Recognition of an Aminobacterium cofactor biosynthesis protein by an antibody Fv

The target was a dinitrogenase iron-molybdenum cofactor biosynthesis protein from Aminobacterium, or possibly one domain of it. The site comprised its C-terminal helix, where aliphatic and charged side chains mingle, and the neighbouring strands and loops. All structures and binding effects described here were predicted, not measured.

Target sequence: MRIAAAVNEPSLTSSIAERFARAPYFVILDEEGTLLETIQNPLLEQGHGAGGAAARLLSKYNIDIVIVPHVGPNAENALKLAGIKYIKAEGLTLKEALIRVKELS

Starting Fv: VH: QVQLQQSGAELAKPGASVNLSCKASGYTSNSYLIHWVKQRPGQGLEWIGYIDMQFGIASYNQQFKDKATLTADKSSSTAYMQLSRLTYEDSSVYYCARYVYTLSRNGTITVVWGTGTTVTVSS VL: DVLMTQIPLSLPVSLGDQASISCRSSQNLDENDGYNSLEWYLQKPGQSPKLLIYKVSNRASGVPDRFSGSGSGTDFTLKISRVEAEDLGVYYCFQRLYGLATFGSGTKLEIK

Numbering is sequential along each chain. Binder residues are marked VH or VL, and unmarked residues belong to the target. Each mutant was made from, and compared with, the best design so far, called the reference.

1. VL Y98K replaced a CDR-L3 tyrosine that lay against target R100. Predicted binding went down relative to the reference, at this point the starting Fv. The lysine still reached R100, but it probably made a poorer neighbour, bringing a like charge where an aromatic ring had been.

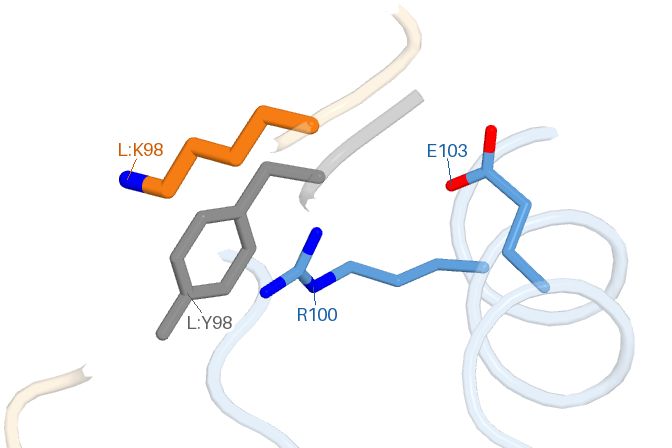
VL Y98K beside target R100 and E103, with the old side chain gray, the new one orange and target residues blue. Here and below, any dashes link polar atoms that lie close in one sampled model; the text goes by what most predictions agree on, which may be fewer bonds.

2. VL R96N shortened and neutralized a CDR-L3 arginine that hydrogen-bonded to the backbone of E103. In this mutant, predicted recognition of the target was far poorer. No reliable binding arrangement emerged, though the loss suggested that the position needed length, positive charge or both.

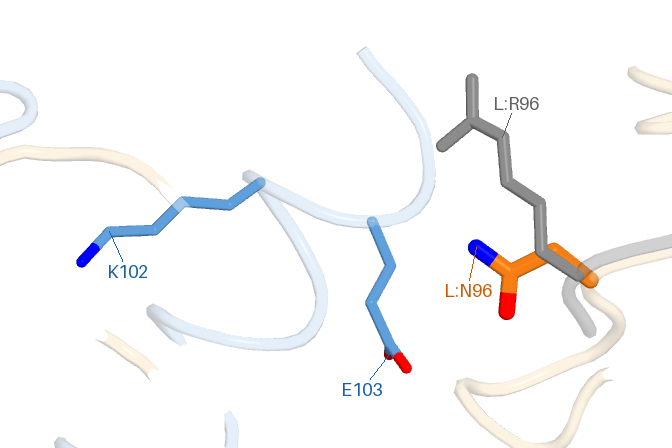
VL R96N laid onto the reference pose, with target K102 and E103.

3. VL Y35W enlarged a CDR-L1 ring that rested on L104. Once this replacement was made, the binder was expected to grip the target more tightly, and the mutant became the reference. The tryptophan kept L104 and added K85 and I87, so its broader face probably helped by spanning helix and strand.

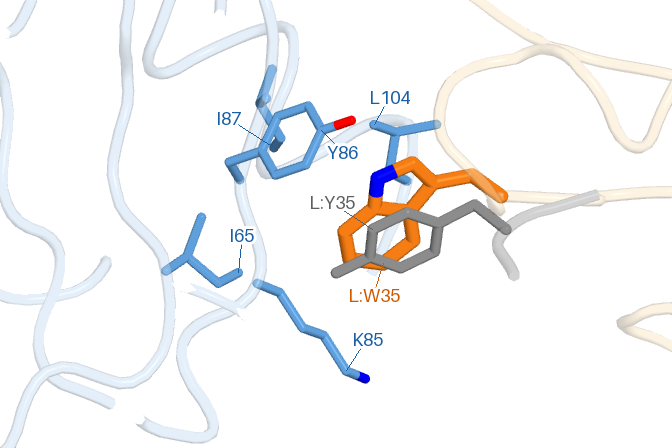
VL Y35W among target I65, K85, Y86, I87 and L104.

4. VH S31H altered a CDR-H1 serine that touched E32 and hydrogen-bonded to K102 and the E31 backbone. Computed binding fell below that of the reference. Histidine retained only the E32 contact, and VL W35 lost its hold on I87. The ring apparently could not reproduce the bonds of the small hydroxyl group.

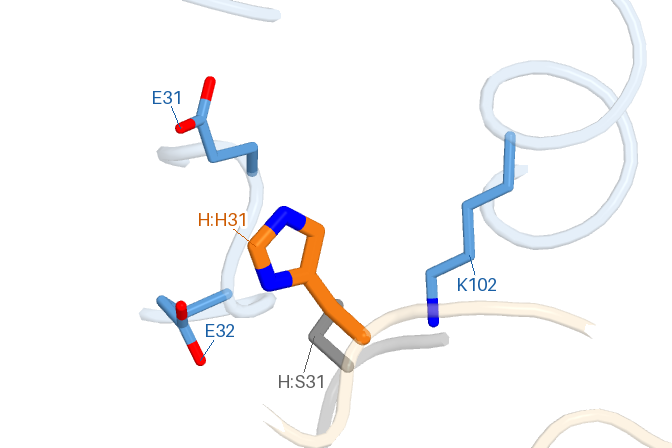
VH S31H near target E31, E32 and K102.

5. VH L33F/Q54G/F55R/R105Y involved all three VH loops. VH L33 had contacted K102 and E103, VH Q54 had hydrogen-bonded to K102 and the E32 backbone, VH F55 had nestled among L12, K95, L98 and I99, and VH R105 had grazed D64. Modelled recognition was far poorer in this mutant, and its position on the target was uncertain. Putting arginine into a largely nonpolar patch beside K95 was one plausible cause, but the four effects could not be separated.

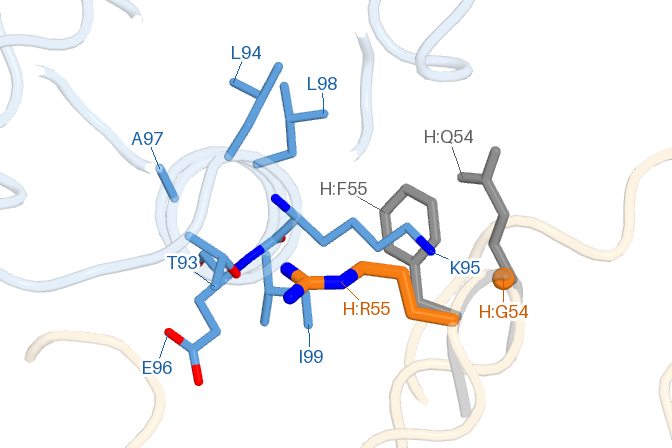
VH Q54G/F55R laid onto the reference pose, along target T93 to I99.

6. VH F55L changed only the CDR-H2 phenylalanine that met L12, K95, L98 and I99. With leucine there, the binder was predicted to hold the target far more loosely than the reference did. The complex could not be modelled with confidence. Hydrophobicity alone seemed insufficient without the size or flat shape of the ring.

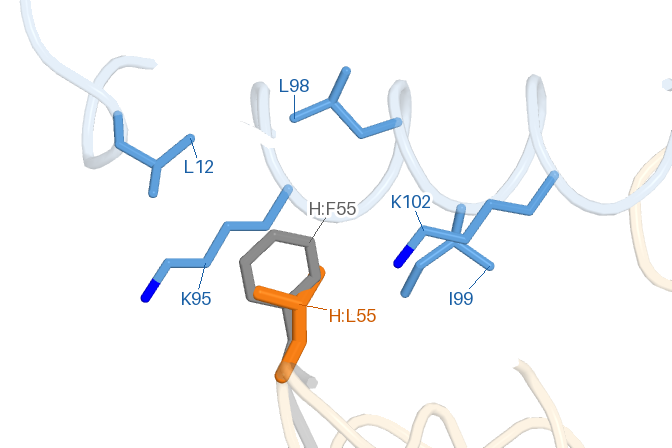
VH F55L laid onto the reference pose, with target L12, K95, L98, I99 and K102.

7. VH R105K exchanged one basic residue for another in CDR-H3, where the arginine only brushed D64. Predicted binding was essentially flat, and the reference was retained. The lysine found no lasting partner, consistent with a peripheral position.

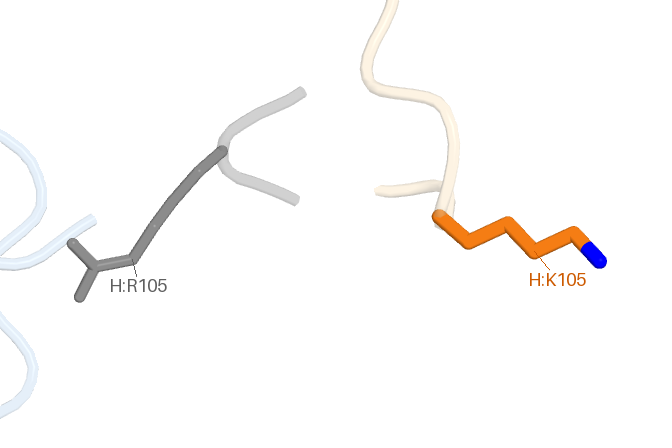
VH R105K, with the earlier binder laid onto the new pose and no target residue near enough to draw.

8. VH S31L put a nonpolar side chain in place of the serine bonded to K102 and the E31 backbone. In this mutant, computed recognition was poorer. Leucine touched E31, E32 and K102 but made neither hydrogen bond. As with histidine, simple contact appeared not to repay the lost polar interactions.

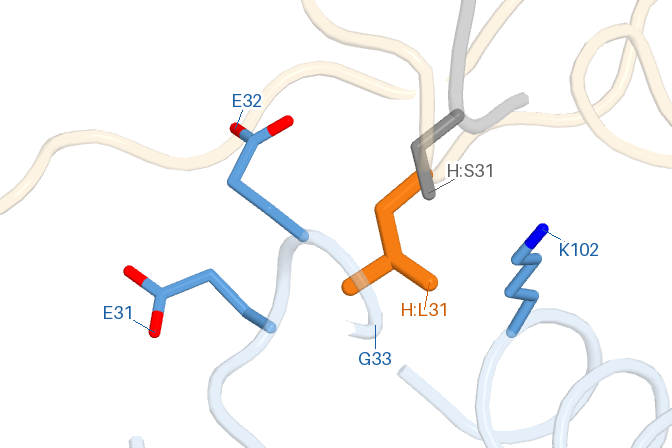
VH S31L beside target E31, E32, G33 and K102.

9. VH I57M lengthened a CDR-H2 side chain that leaned on I99. After this replacement, the binder was expected to grip about as tightly as the reference, which stayed unchanged. Methionine reached E96 as well as I99, and VL D33 came against Y86. The added contacts brought no evident benefit.

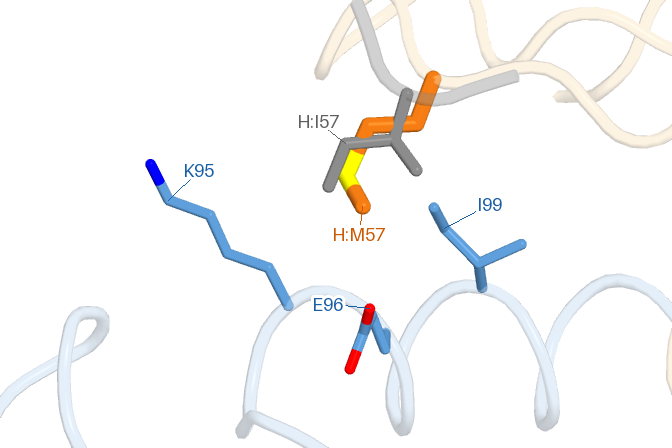
VH I57M with target K95, E96 and I99.

10. VH I57P was combined with VL K55S/R96I/L97I. VH I57 had touched I99 and VL R96 had bonded to the E103 backbone, while VL K55 had skimmed L104 and S105, and VL L97 had skimmed L104. Predicted binding dropped far below that of the reference, with no dependable structure for the complex. Removal of VL R96 was a reasonable suspect, given mutant 2, although the other replacements may have contributed.

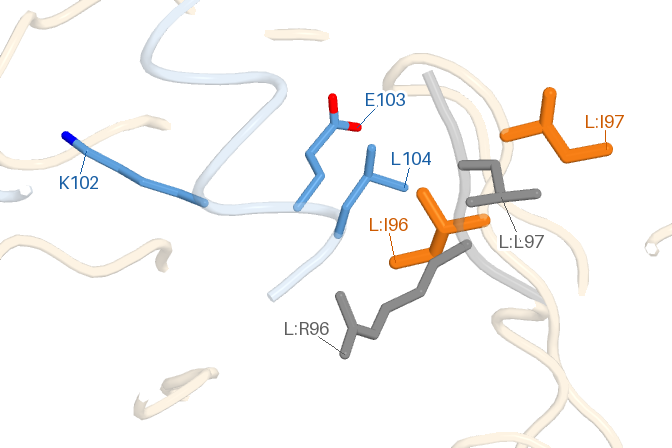
VL R96I/L97I laid onto the reference pose, with target K102, E103 and L104.

11. VL L97G removed a CDR-L3 side chain that made only glancing contact with L104. Predicted recognition was better in this mutant, which became the reference. Glycine itself scarcely met E103 and L104, but three hydrogen bonds appeared elsewhere: VL S37 to the L104 backbone, VL R96 to the S105 backbone, and the VL Y98 backbone to E103. Less bulk or greater backbone freedom may have let the loops settle around the end of the helix.

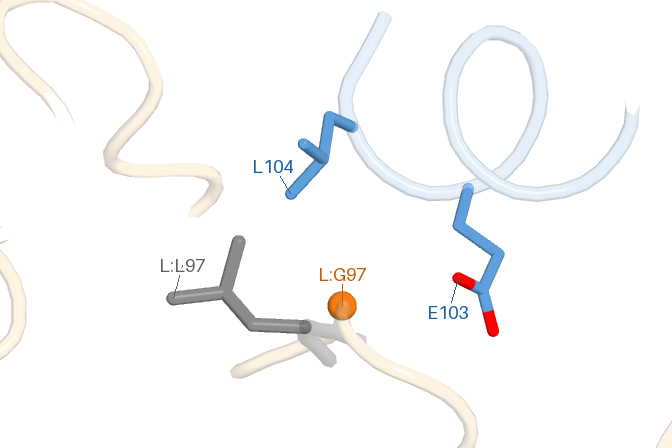
VL L97G near target E103 and L104.

12. VH F55L was made again in the new reference, where the ring lay on K95, L98 and I99. With this replacement, the expected grip was far looser. Leucine kept K95 and I99 but missed L98, and VH Q54 lost both hydrogen bonds. A new bond from VL N32 to Y86 evidently did not compensate. The phenylalanine probably both filled the patch and steadied its neighbour.

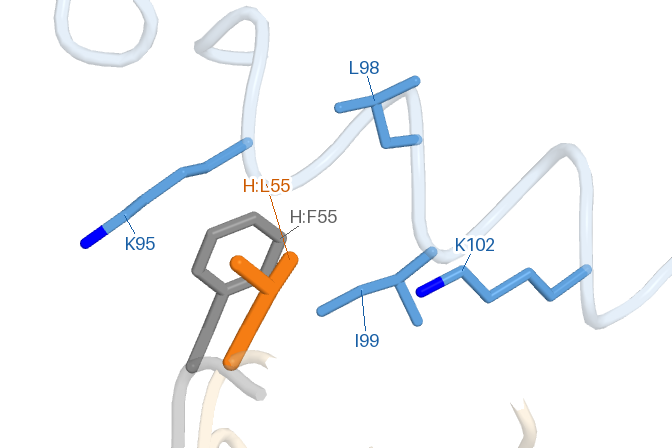
VH F55L against target K95, L98, I99 and K102.

13. VH L33P replaced the CDR-H1 leucine that lay across K102 and E103. Modelled recognition by this mutant was far poorer. Proline touched only E103. Although VH S31 and VH Y32 made new contacts with K102, hydrogen bonds were lost from VH S31 to E31, VH Q54 to K102 and VL S37 to L104. Proline's short reach and constrained backbone may have shifted the seating of the helix.

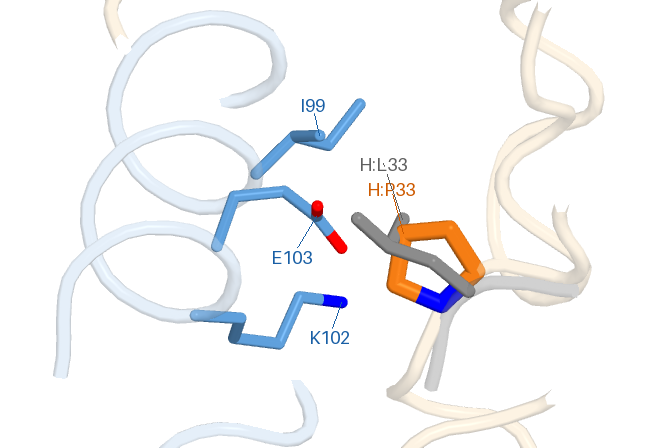
VH L33P with target I99, K102 and E103.

14. VH S31H was combined with VL D33N/W35F/R96K. VH S31 had bonded to K102 and the E31 backbone. VL D33 had formed a salt bridge with K80 but sat near the like charge of E76. VL W35 had touched K85, I87 and L104 and bonded to the Y86 backbone, and VL R96 had bonded to the backbones of E103 and S105. Once all four replacements were made, the binder was predicted to grip more tightly, and the mutant became the reference. VH H31 touched E32, VL N33 met Y86, and VL F35 lay against I65, K85 and L104. VL K96 rested on E103 and kept the bond to its backbone. VH Y101 gained a hydrogen bond to S105, while VH S29, VL S37 and VL Y98 lost contacts with E32, L104 and R100, respectively. Relief of repulsion near E76 or a better aromatic fit may have helped, but no single replacement could be credited, and VH S31H alone had been unfavorable earlier.

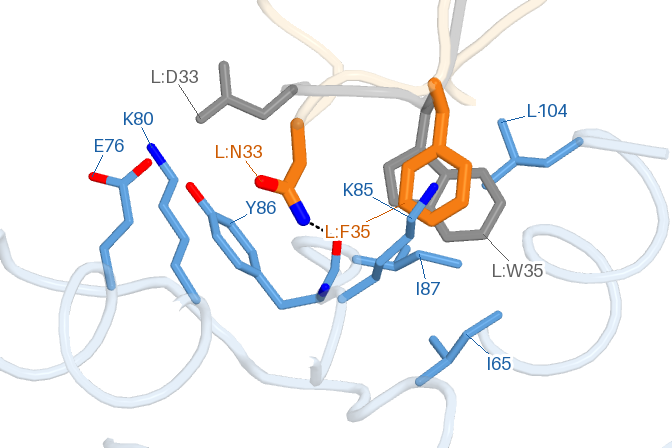
VL D33N/W35F among target I65, E76, K80, K85, Y86, I87 and L104.

15. VH L33S/Y50R/Y99P was combined with VL L100F. VH L33 had contacted K102 and E103, and VH Y50 had lain on I99 and E103, hydrogen-bonding to the latter. VH Y99 and VL L100 had only grazed S105 and E103, respectively. Computed binding was sharply down against the reference. VH R50 formed a salt bridge with E103 but left I99, and the other three new residues made no stable contact. VH Y101 lost S105, which met VL F35 and VL K55 instead, and VL K96 lost its bond to the E103 backbone. The new charge pair apparently could not offset these combined losses.

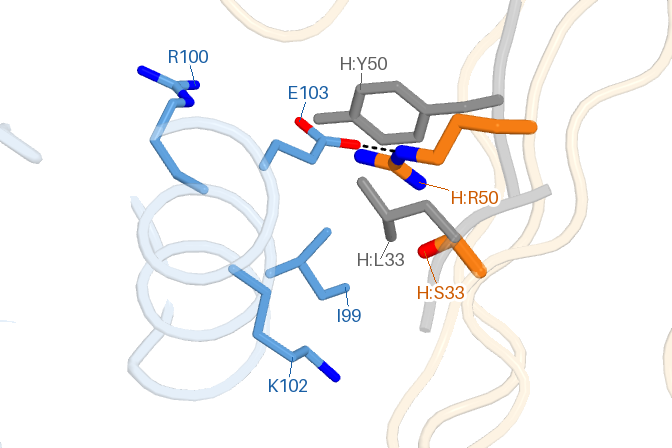
VH L33S/Y50R with target I99, R100, K102 and E103.

The best design overall was mutant 14, which differed from the starting Fv by VH S31H and VL D33N/Y35F/R96K/L97G. Its predicted binding was far better than at the start, and its interface was modelled with confidence.

Final Fv: VH: QVQLQQSGAELAKPGASVNLSCKASGYTSNHYLIHWVKQRPGQGLEWIGYIDMQFGIASYNQQFKDKATLTADKSSSTAYMQLSRLTYEDSSVYYCARYVYTLSRNGTITVVWGTGTTVTVSS VL: DVLMTQIPLSLPVSLGDQASISCRSSQNLDENNGFNSLEWYLQKPGQSPKLLIYKVSNRASGVPDRFSGSGSGTDFTLKISRVEAEDLGVYYCFQKGYGLATFGSGTKLEIK

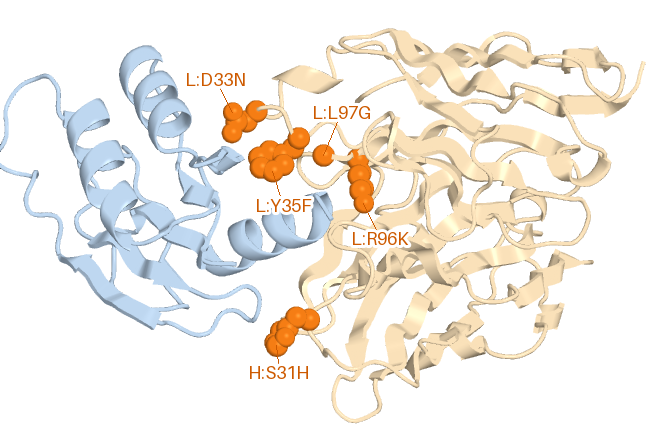
The whole final complex, with the target pale blue, the binder pale orange and side chains that differ from the start as orange spheres.

The predictions favored a binder that covered the side of the terminal helix and hydrogen-bonded around its end. Along the side, they favored the ring of VH F55 against K95, L98 and I99, and the aliphatic VH L33 across K102 and E103. The best design also kept VH Y50 bonded to E103, and VH D52 and VH Q54 paired with K102, although none of these was varied alone. At the end of the helix, the preference was for a long basic residue at VL 96, glycine at VL 97, and an aromatic residue at VL 35 linking L104 to the strand at K85. Neutral asparagine at VL 33 was supported only in combination. The replacements to avoid were leucine at VH 55, proline at VH 33, a short neutral residue at VL 96, lysine at VL 98 beside R100 and, as a lone change, histidine or leucine at VH 31.